# An antibody Fv against a Micromonospora flavin reductase

The starting design is an antibody Fv modelled against a flavin reductase from Micromonospora, with loops from both its heavy chain (HC) and light chain (LC) on the target. All structures and outcomes here are computed, and none is measured.

Target sequence: MADAVIHAPTRPTWLCRACGSPWPCLTRKRQLKVLFQCDAVRMRRHLVRYLADASADLGESSTRQLTERLLGWCDRPLPRPP

Starting design: VH: QVQLQESGPGLVKPSETLSLTCTVSGGSISSSNSYLGWIRQPPGKGLEWIGSIYYDGSTNYNPSLKSRVTISVDTSKNQFSLKMNSMTAADTAVYYCARAEPVRSPSSGGYNPFARVYWGQGTLVTVSS VL: QSALTQPPSVSGAPGQRVAISCTGSSAISFGENYVHWYQQLPRTAPKLLIYGNSNRASGVPDRFSGSQSGTSASLVITGLQPEDEADYFCQSYDDSLDAWVFGTGTKVTVL

Modelled complex:
């Protein structure tokens, strides 16, 4: 059984544990699109649970920037894999 | 500041297992958010990432090497290690350990990964019969 | 097996500008995954030069700059100095391999 690479957020930095990109990284976004069958409402509901923790950790004075980062991509196409 | 030093044998026989240890001084490897990695460079050639371990134990390996590589952490000794099975002449290289740390971005309040990267001096491992 | 292609060599006279490209396959999106650059002087370990596409590491002169666009990234050295003669490697995350990759490396020669 091969272990999958884990694309989970680091705390308190909110980077991808595997690739170091700001979380959610591109790989995680692709995984979530598959998992939720591109249903943006369900993806946002899943992701909003992270928003409070990310705001506390990153100290954002503006929820718009963090909300856009975590949720704003859910209804847009992602870069196509090769 | 933070310093890394590789240790282990310089000569390995074909089919045997390479075991290298990286000792970290000037900072704890159990500090949050560090990525700990192994990279190799065959003589006269480029850099090849072998694998990494996030300080919480999560691993990621080069797919071409994954079946024979294990990276581990010993926090009590402030060390992390590489084991690579079934060595061949093609595995002759300088082996480096490295530590990458994120730093708070001055422009956005987020973090830039790999803003600080410390490398060991490298150790040549020759695979010869 | 590297997904990041660099020219094998570039050269320039002292004071000139050189640019080193780092081109990924479509599986590597530099707009989503950062590009990092390392300088490797002869017989030494690499050292971090540029991180997060365009940020200079501590102690790196401002004649070094990095940029990215889509699947391509560039390291530019202006005011080329003799001590800049080295190998340069880009690094990024390849989403299709699910792995870190280094570029093929570029030797900079100062004429």
């Amino acid at each position: 059984m091969a272990d999958a690479v884990i694309h989970a957020p680091t705390r308190p930095t909110w980077l991808c544990r595997a690739c170091g990109s700001p979380w959610p990284c591109l790989t995680r976004k692709r995984q979530l699109k598959v998992l939720f069958q591109c249903d943006a409402v369900r993806m946002r509901r899943h992701l909003v649970r992270y928003l409070a923790d990310a705001s506390a950790d990153l100290g954002e004075s503006s929820t718009r920037q963090l909300t856009e980062r975590l949720l704003g991509w859910c209804d847009r196409p992602l870069p196509r894999p090769p | 500041q933070v310093q890394l030093q590789e240790s282990g044998p310089g000569l390995v026989k074909p089919s045997e297992t390479l075991s290298l240890t990286c000792t970290v001084s000037g900072g704890s490897i159990s500090s949050s958010n560090s990525y700990l990695g192994w990279i190799r460079q065959p003589p006269g050639k480029g850099l090849e990432w072998i694998g990494s371990i996030y300080y919480d134990g999560s691993t990621n390996y080069n797919p071409s090497l994954k079946s024979r590589v294990t990276i581990s952490v010993d926090t009590s000794k402030n060390q992390f290690s590489l084991k690579m099975n079934s060595m061949t002449a093609a595995d002759t290289a300088v082996y480096y350990c490295a530590r990458a740390e994120p730093v708070r971005s001055p422009s956005s309040g987020g973090y830039n990964p790999f803003a600080r990267v410390y490398w060991g001096q490298g150790t040549l491992v020759t695979v010869s019969s | 097996q590297s997904a990041l292609t660099q020219p094998p060599s570039v050269s320039g006279a002292p004071g000139q500008r050189v640019a080193i490209s780092c081109t990924g396959s479509s599986a590597i999106s530099f707009g989503e995954n950062y590009v990092h650059w390392y300088q490797q002087l002869p017989r030494t370990a690499p050292k971090l030069l540029i991180y997060g596409n365009s940020n200079r590491a501590s102690g790196v002169p401002d004649r070094f700059s990095g940029s990215q666009s889509g699947t391509s990234a560039s390291l530019v050295i202006t005011g080329l100095q003799p001590e800049d003669e080295a190998d340069y490697f880009c690094q990024s995350y390849d989403d299709s391999l699910d792995a870190w990759v280094f570029g093929t490396g570029t030797k900079v020669t100062v004429l």

Residues are numbered sequentially along each chain, not by an antibody scheme. Binder residues carry the prefix HC or LC, and unprefixed residues belong to the target.

CDR-H1 and CDR-H2 gather around R17, which forms a salt bridge with HC D56, while CDR-H3 covers the nonpolar side chains of L15 and L58. CDR-L3 stretches from V5 and H7 across C19 to the helical residues T27 and R30. CDR-L1 meets S21, P22, L26 and K29, as well as P82 in the target's tail. Each trial mutates the best design so far, called the template.

## CDR-L1 at the target's tail and helix

Trial 1 makes LC S26L, at a serine that only grazes R80 and P82. The calculation is indifferent to it. The leucine is just as marginal, brushing R80 and P81, and probably buries too little surface to matter.

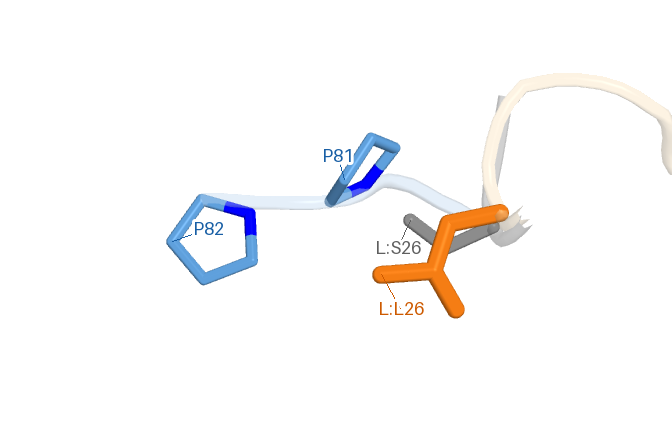
LC S26L is shown near P81 and P82, with the old side chain in gray, the new one in orange and target residues in blue. These views use one predicted model apiece and draw its polar contacts as dashes; some don't hold up in repeat predictions, and the text doesn't count them.

Trial 2 introduces LC E32Q. The glutamate rests against L26, forms a salt bridge with K29 and hydrogen bonds to S21 through its own backbone. The result is level with the template. Glutamine gives up the salt bridge but keeps the other interactions, which suggests that the charge adds little.

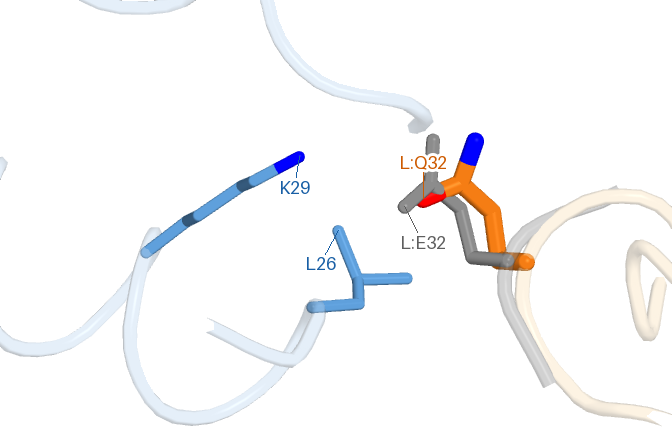
LC E32Q is shown with L26 and K29.

## The target's N-terminal stretch and adjoining helix

Trial 3 pairs HC S58A with LC D98E. The serine lies against R17, and the aspartate contacts V5 and H7, hydrogen bonding to the latter. The pair is disfavored by the calculation. The variant cannot be placed reliably on the target, so its contacts are unknown. The longer glutamate may fit poorly beside H7 despite keeping the charge, but neither mutation is tested alone.

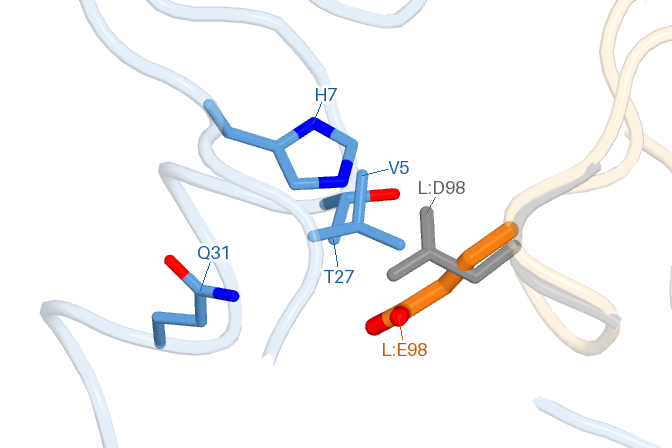
LC D98E is overlaid on the template's pose, beside V5, H7, T27 and Q31.

In trial 4, HC N33D replaces an asparagine touching T13, and LC N33Y replaces one hydrogen bonded to S21. The calculation finds little difference. The aspartate now hydrogen bonds to T13, while the tyrosine lies against C19 and L26 and bonds to the backbone and side chain of T27. These gains may be offset by the loss of the S21 bond and of the salt bridge from LC E32 to K29.

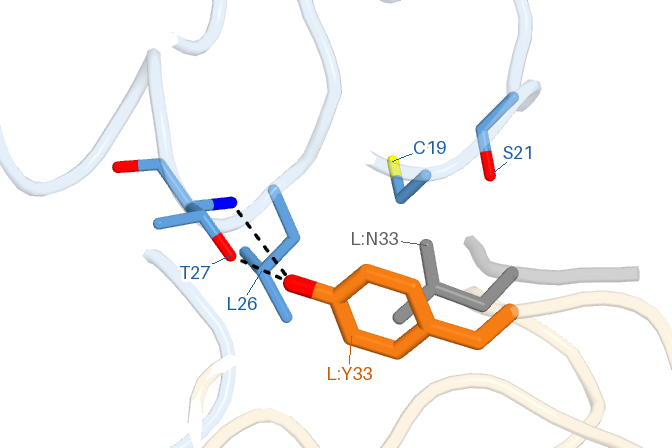
LC N33Y is shown among C19, S21, L26 and T27.

Trial 5 combines HC N60Y, at a residue touching V5, with HC R104Y, at one that leans on L58 and hydrogen bonds to its backbone. The outcome is essentially unchanged. HC Y60 spreads over V5, R17 and A18 and bonds to the backbone of I6, but HC Y104 hardly reaches L58, and HC N33 leaves T13. A gain at one site plausibly cancels a loss at the other.

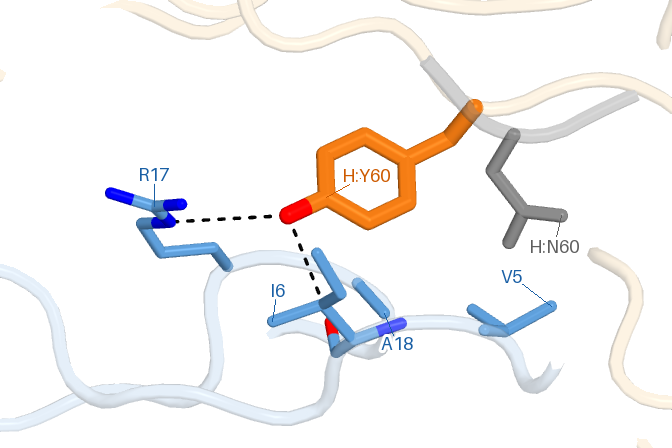
HC N60Y is shown with V5, I6, R17 and A18.

Trial 6 makes the single mutation LC D98M, replacing the aspartate that sits against V5 and hydrogen bonds to H7. The calculation strongly disfavors it, and no dependable binding arrangement emerges. Methionine is longer, uncharged and a poor hydrogen bond acceptor, so the likely requirement is a short polar group that can engage the histidine ring.

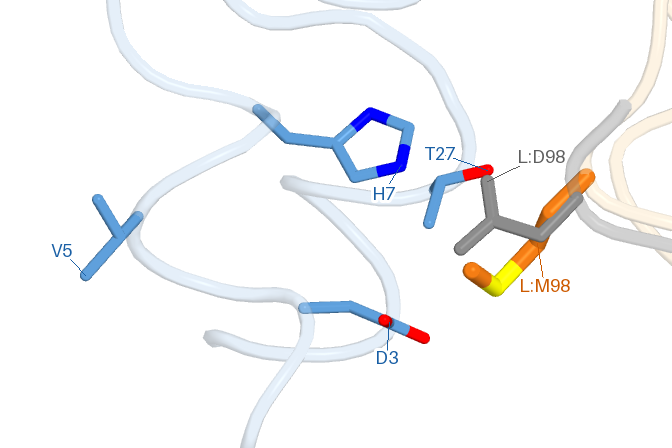
LC D98M is shown with D3, V5, H7 and T27.

In trial 7, HC Y35F removes the hydroxyl from a tyrosine that contacts R17 and hydrogen bonds to the backbone of C16. The mutation is neither favored nor disfavored. The ring stays on R17, and the bond to C16 appears dispensable. Elsewhere, HC K66 settles against D3, and LC E32 gains contact with P79 while losing its backbone bond to S21.

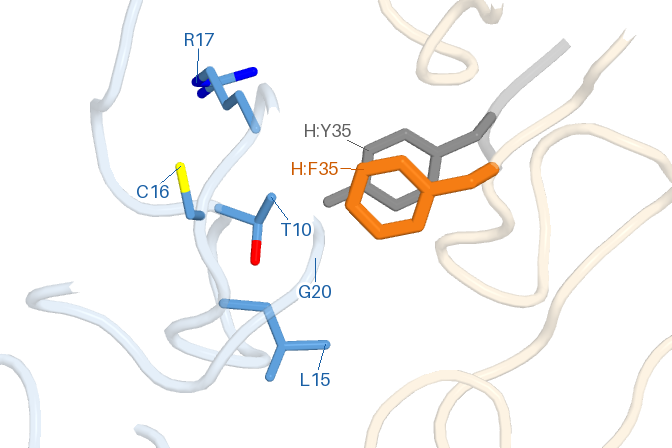
HC Y35F is shown with T10, L15, C16, R17 and G20.

Trial 8 joins HC S58I to LC W100A. The serine touches R17, while the tryptophan covers C19 and hydrogen bonds to the backbone of A18. This combination is disfavored by the calculation, and its position on the target is uncertain. Removing the indole could leave a gap over C19, although a branched isoleucine crowding R17 could also be responsible.

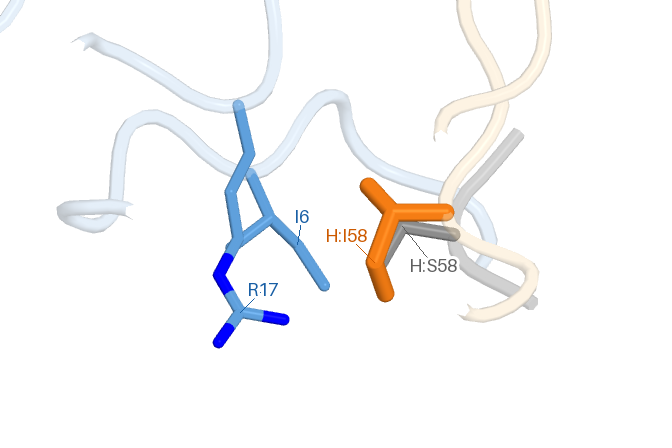
HC S58I is shown beside I6 and R17.

Trial 9 makes HC Y35W, at the tyrosine on C16 and R17, together with LC D98Y, at the aspartate on V5 and H7. The calculation disfavors the variant and yields no trustworthy set of contacts. Given trial 6, losing the aspartate could be explanation enough, which leaves the effect of the tryptophan unresolved.

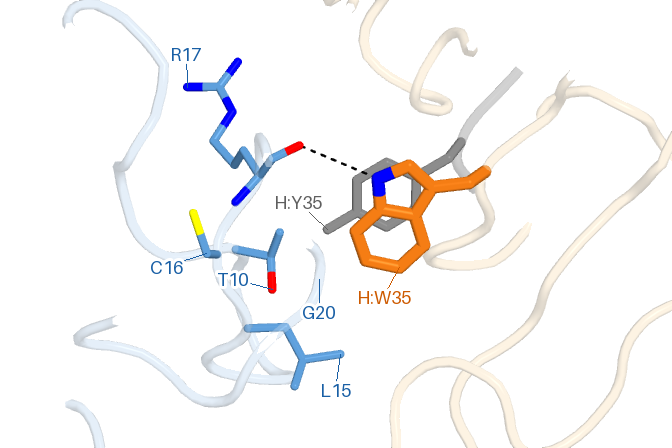
HC Y35W is shown with T10, L15, C16, R17 and G20.

In trial 10, HC D56N neutralizes the salt bridge partner of R17, and LC W100P replaces the tryptophan on A18 and C19. Together they are strongly disfavored, with no well-defined complex predicted. Weaker attraction to R17, loss of the indole and a proline constraint on CDR-L3 are all plausible causes. The starting design remains the template.

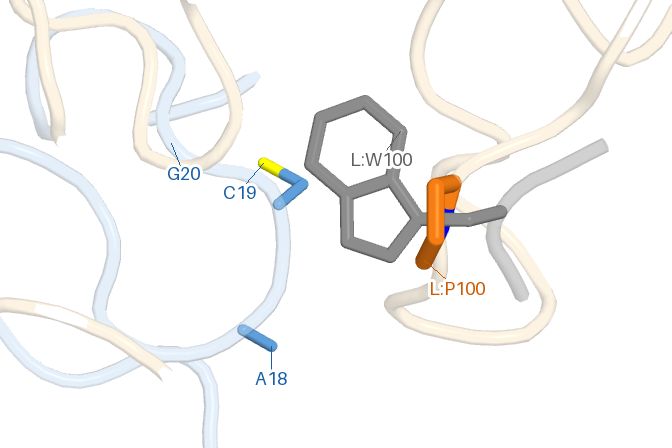
LC W100P is overlaid on the template's pose, beside A18, C19 and G20.

## CDR-H3 and CDR-L3 against the helices

Trial 11 combines HC G110Q with LC D95H. The glycine only skims L58, whereas the aspartate hydrogen bonds to T27 and forms a salt bridge with R30. The pair is favored by the calculation, and both mutations enter the template.

HC Q110 reaches a helical surface the glycine does not engage, hydrogen bonding to Q65 and R69. LC H95 forgoes the salt bridge but fits against C25, L26 and T27, bonding to both the backbone and side chain of T27. The backbone of HC S108 also bonds to S62, and LC S29 and LC E32 meet P79, although LC E32 loses its bond to S21. A long amide seems suited to the polar helix face, and a ring able to hydrogen bond to the mixed surface around T27, but the credit cannot be divided between them.

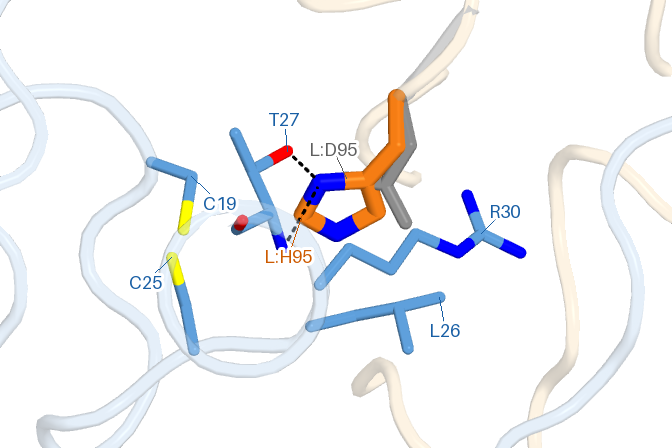
LC D95H is shown with C19, C25, L26, T27 and R30.

Trial 12 makes HC Y111R, at a tyrosine lying across T13, L15 and L58. The mutation is strongly disfavored by the calculation. Arginine retains only L15, and the losses spread: HC R104 and HC S108 give up their hydrogen bonds to L58 and S62, respectively, and HC S58 leaves R17. The aromatic ring probably seats CDR-H3 on this largely nonpolar patch in a way that a flexible, charged side chain cannot.

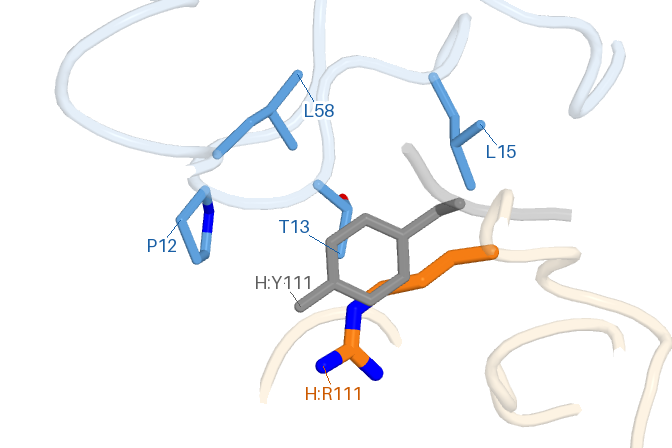
HC Y111R is shown with P12, T13, L15 and L58.

## The LC loops and the surface around R17 and C19

Trial 13 introduces LC F30G, at a phenylalanine with no persistent target contact. The calculation favors it, and it is carried forward in the template. Glycine makes no lasting contact either, but LC Y34 gains S21, HC Y35 gains G20, and LC S26 takes over P82 from LC A27. Direct contacts at the mutated site do not explain the result; glycine may let CDR-L1 settle differently.

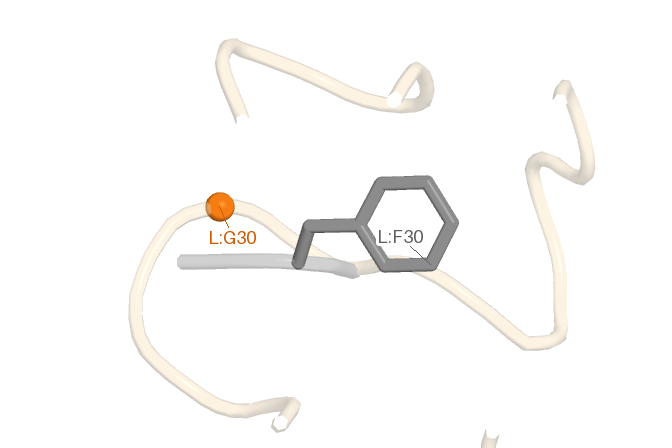
LC F30G is shown with the earlier binder overlaid on the variant's pose and no target residue near enough to draw.

Trial 14 couples HC D56N, at the salt bridge to R17, with LC Y93E, at a tyrosine resting on H7 and C19. The calculation strongly disfavors the pair and cannot settle on a placement. Both variants containing HC D56N fare badly, which is consistent with a need for its charge. Each also removes an aromatic residue from C19, however, so the cause remains ambiguous.

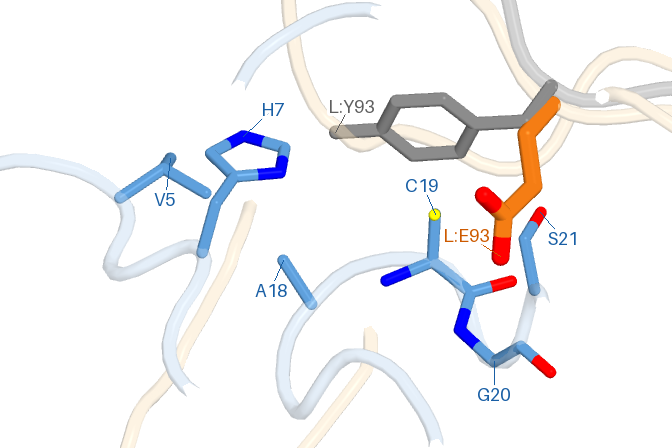
LC Y93E is overlaid on the template's pose, near V5, H7 and the stretch from A18 to S21.

Trial 15 makes HC Y35I and LC S96I. The tyrosine bonds to the backbone of C16 and touches R17 and G20, while the serine only brushes R30, P81 and P82. The variant ranks about even with the template, which is retained. HC I35 has no stable contact and HC S58 leaves R17, but LC I96 meets P82. Either the ring contributes little or the new contact with the tail compensates for it.

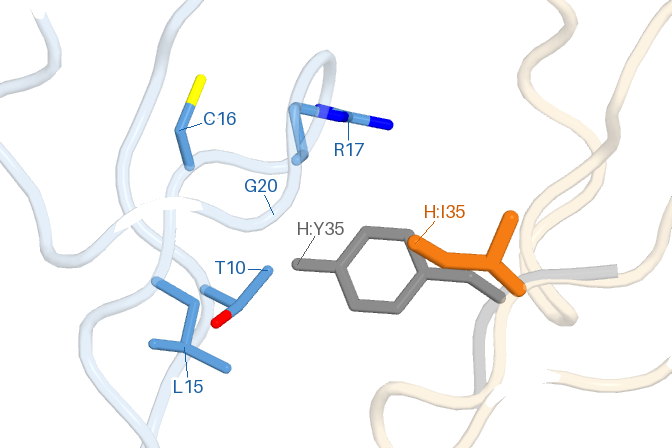
HC Y35I is shown with T10, L15, C16, R17 and G20.

In trial 16, LC E32G removes a side chain that lies against L26 and P79 and pairs with K29. It is disfavored by the calculation. Glycine maintains none of these contacts, and LC S29 also parts from P79. Since glutamine is tolerated on the starting design, the cost probably comes from lost packing or a looser loop more than from lost charge.

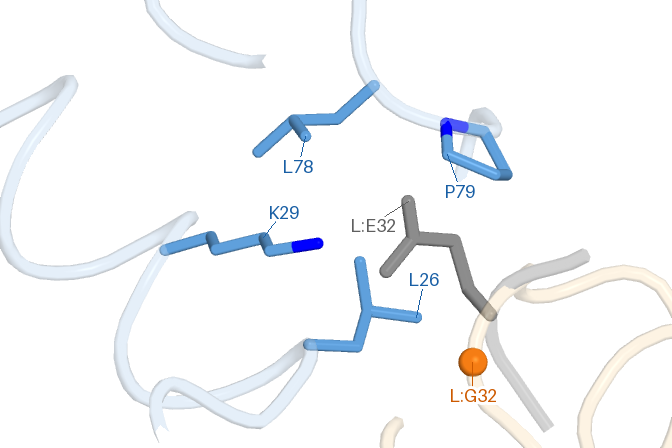
LC E32G is shown with L26, K29, L78 and P79.

Trial 17 makes LC Y93H, at the tyrosine spanning H7 and C19. The calculation disfavors the change. Histidine keeps C19 but not H7. LC H95 loses C25 and its bond to the backbone of T27, and LC Y34 loses S21. In exchange, the backbone of LC H95 bonds to T27, LC S96 bonds to R30, and HC R104 rests on L58. The smaller, more polar ring likely fills the space between H7 and C19 less well.

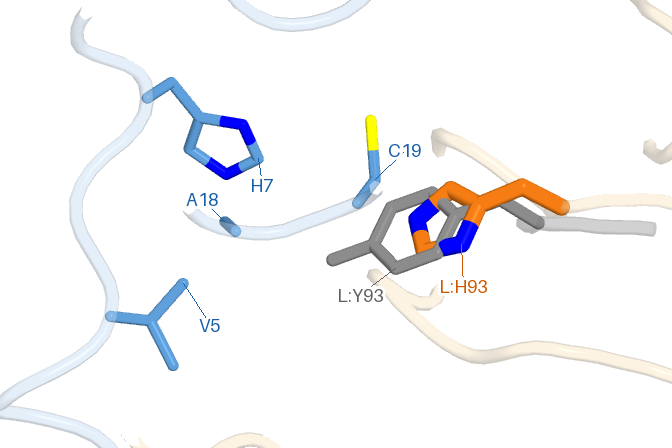
LC Y93H is shown with V5, H7, A18 and C19.

## The interface as a whole

The best design is the template from trial 13, carrying HC G110Q, LC D95H and LC F30G. The calculation strongly favors it over the starting design, although confidence in its predicted interface is only moderate.

Final design: VH: QVQLQESGPGLVKPSETLSLTCTVSGGSISSSNSYLGWIRQPPGKGLEWIGSIYYDGSTNYNPSLKSRVTISVDTSKNQFSLKMNSMTAADTAVYYCARAEPVRSPSSGQYNPFARVYWGQGTLVTVSS VL: QSALTQPPSVSGAPGQRVAISCTGSSAISGGENYVHWYQQLPRTAPKLLIYGNSNRASGVPDRFSGSQSGTSASLVITGLQPEDEADYFCQSYDHSLDAWVFGTGTKVTVL

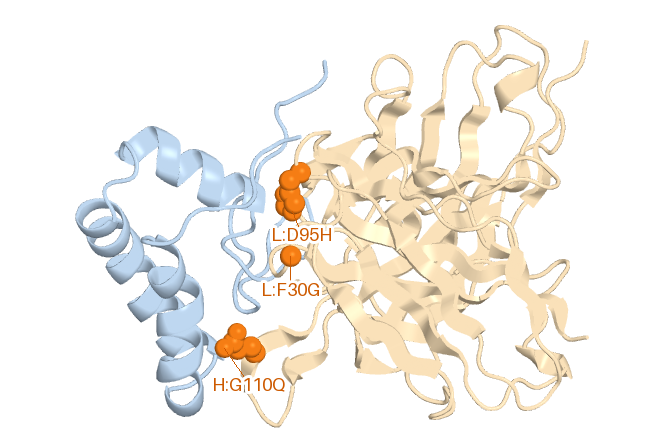
The final complex is shown with the target in pale blue, the binder in pale orange and the side chains that differ from the start as orange spheres.

The predictions favor a binder with tyrosine at HC 111 over T13, L15 and L58, tyrosine at LC 93 across H7 and C19, and a short acidic side chain at LC 98 beside H7. LC 32 appears to need enough length to reach L26, with charge optional. Glutamine at HC 110, facing Q65, L66 and R69, is favored jointly with histidine at LC 95 beside T27, and glycine is preferred to phenylalanine at LC 30. Keeping HC D56 on R17 and LC W100 on C19 is prudent, though that evidence comes only from paired mutations.

The predictions argue against arginine on the leucine patch, longer side chains at LC 98, a smaller ring at LC 93 and glycine at LC 32. They leave more freedom at LC 26 and HC 35, where leucine and phenylalanine, respectively, make little difference.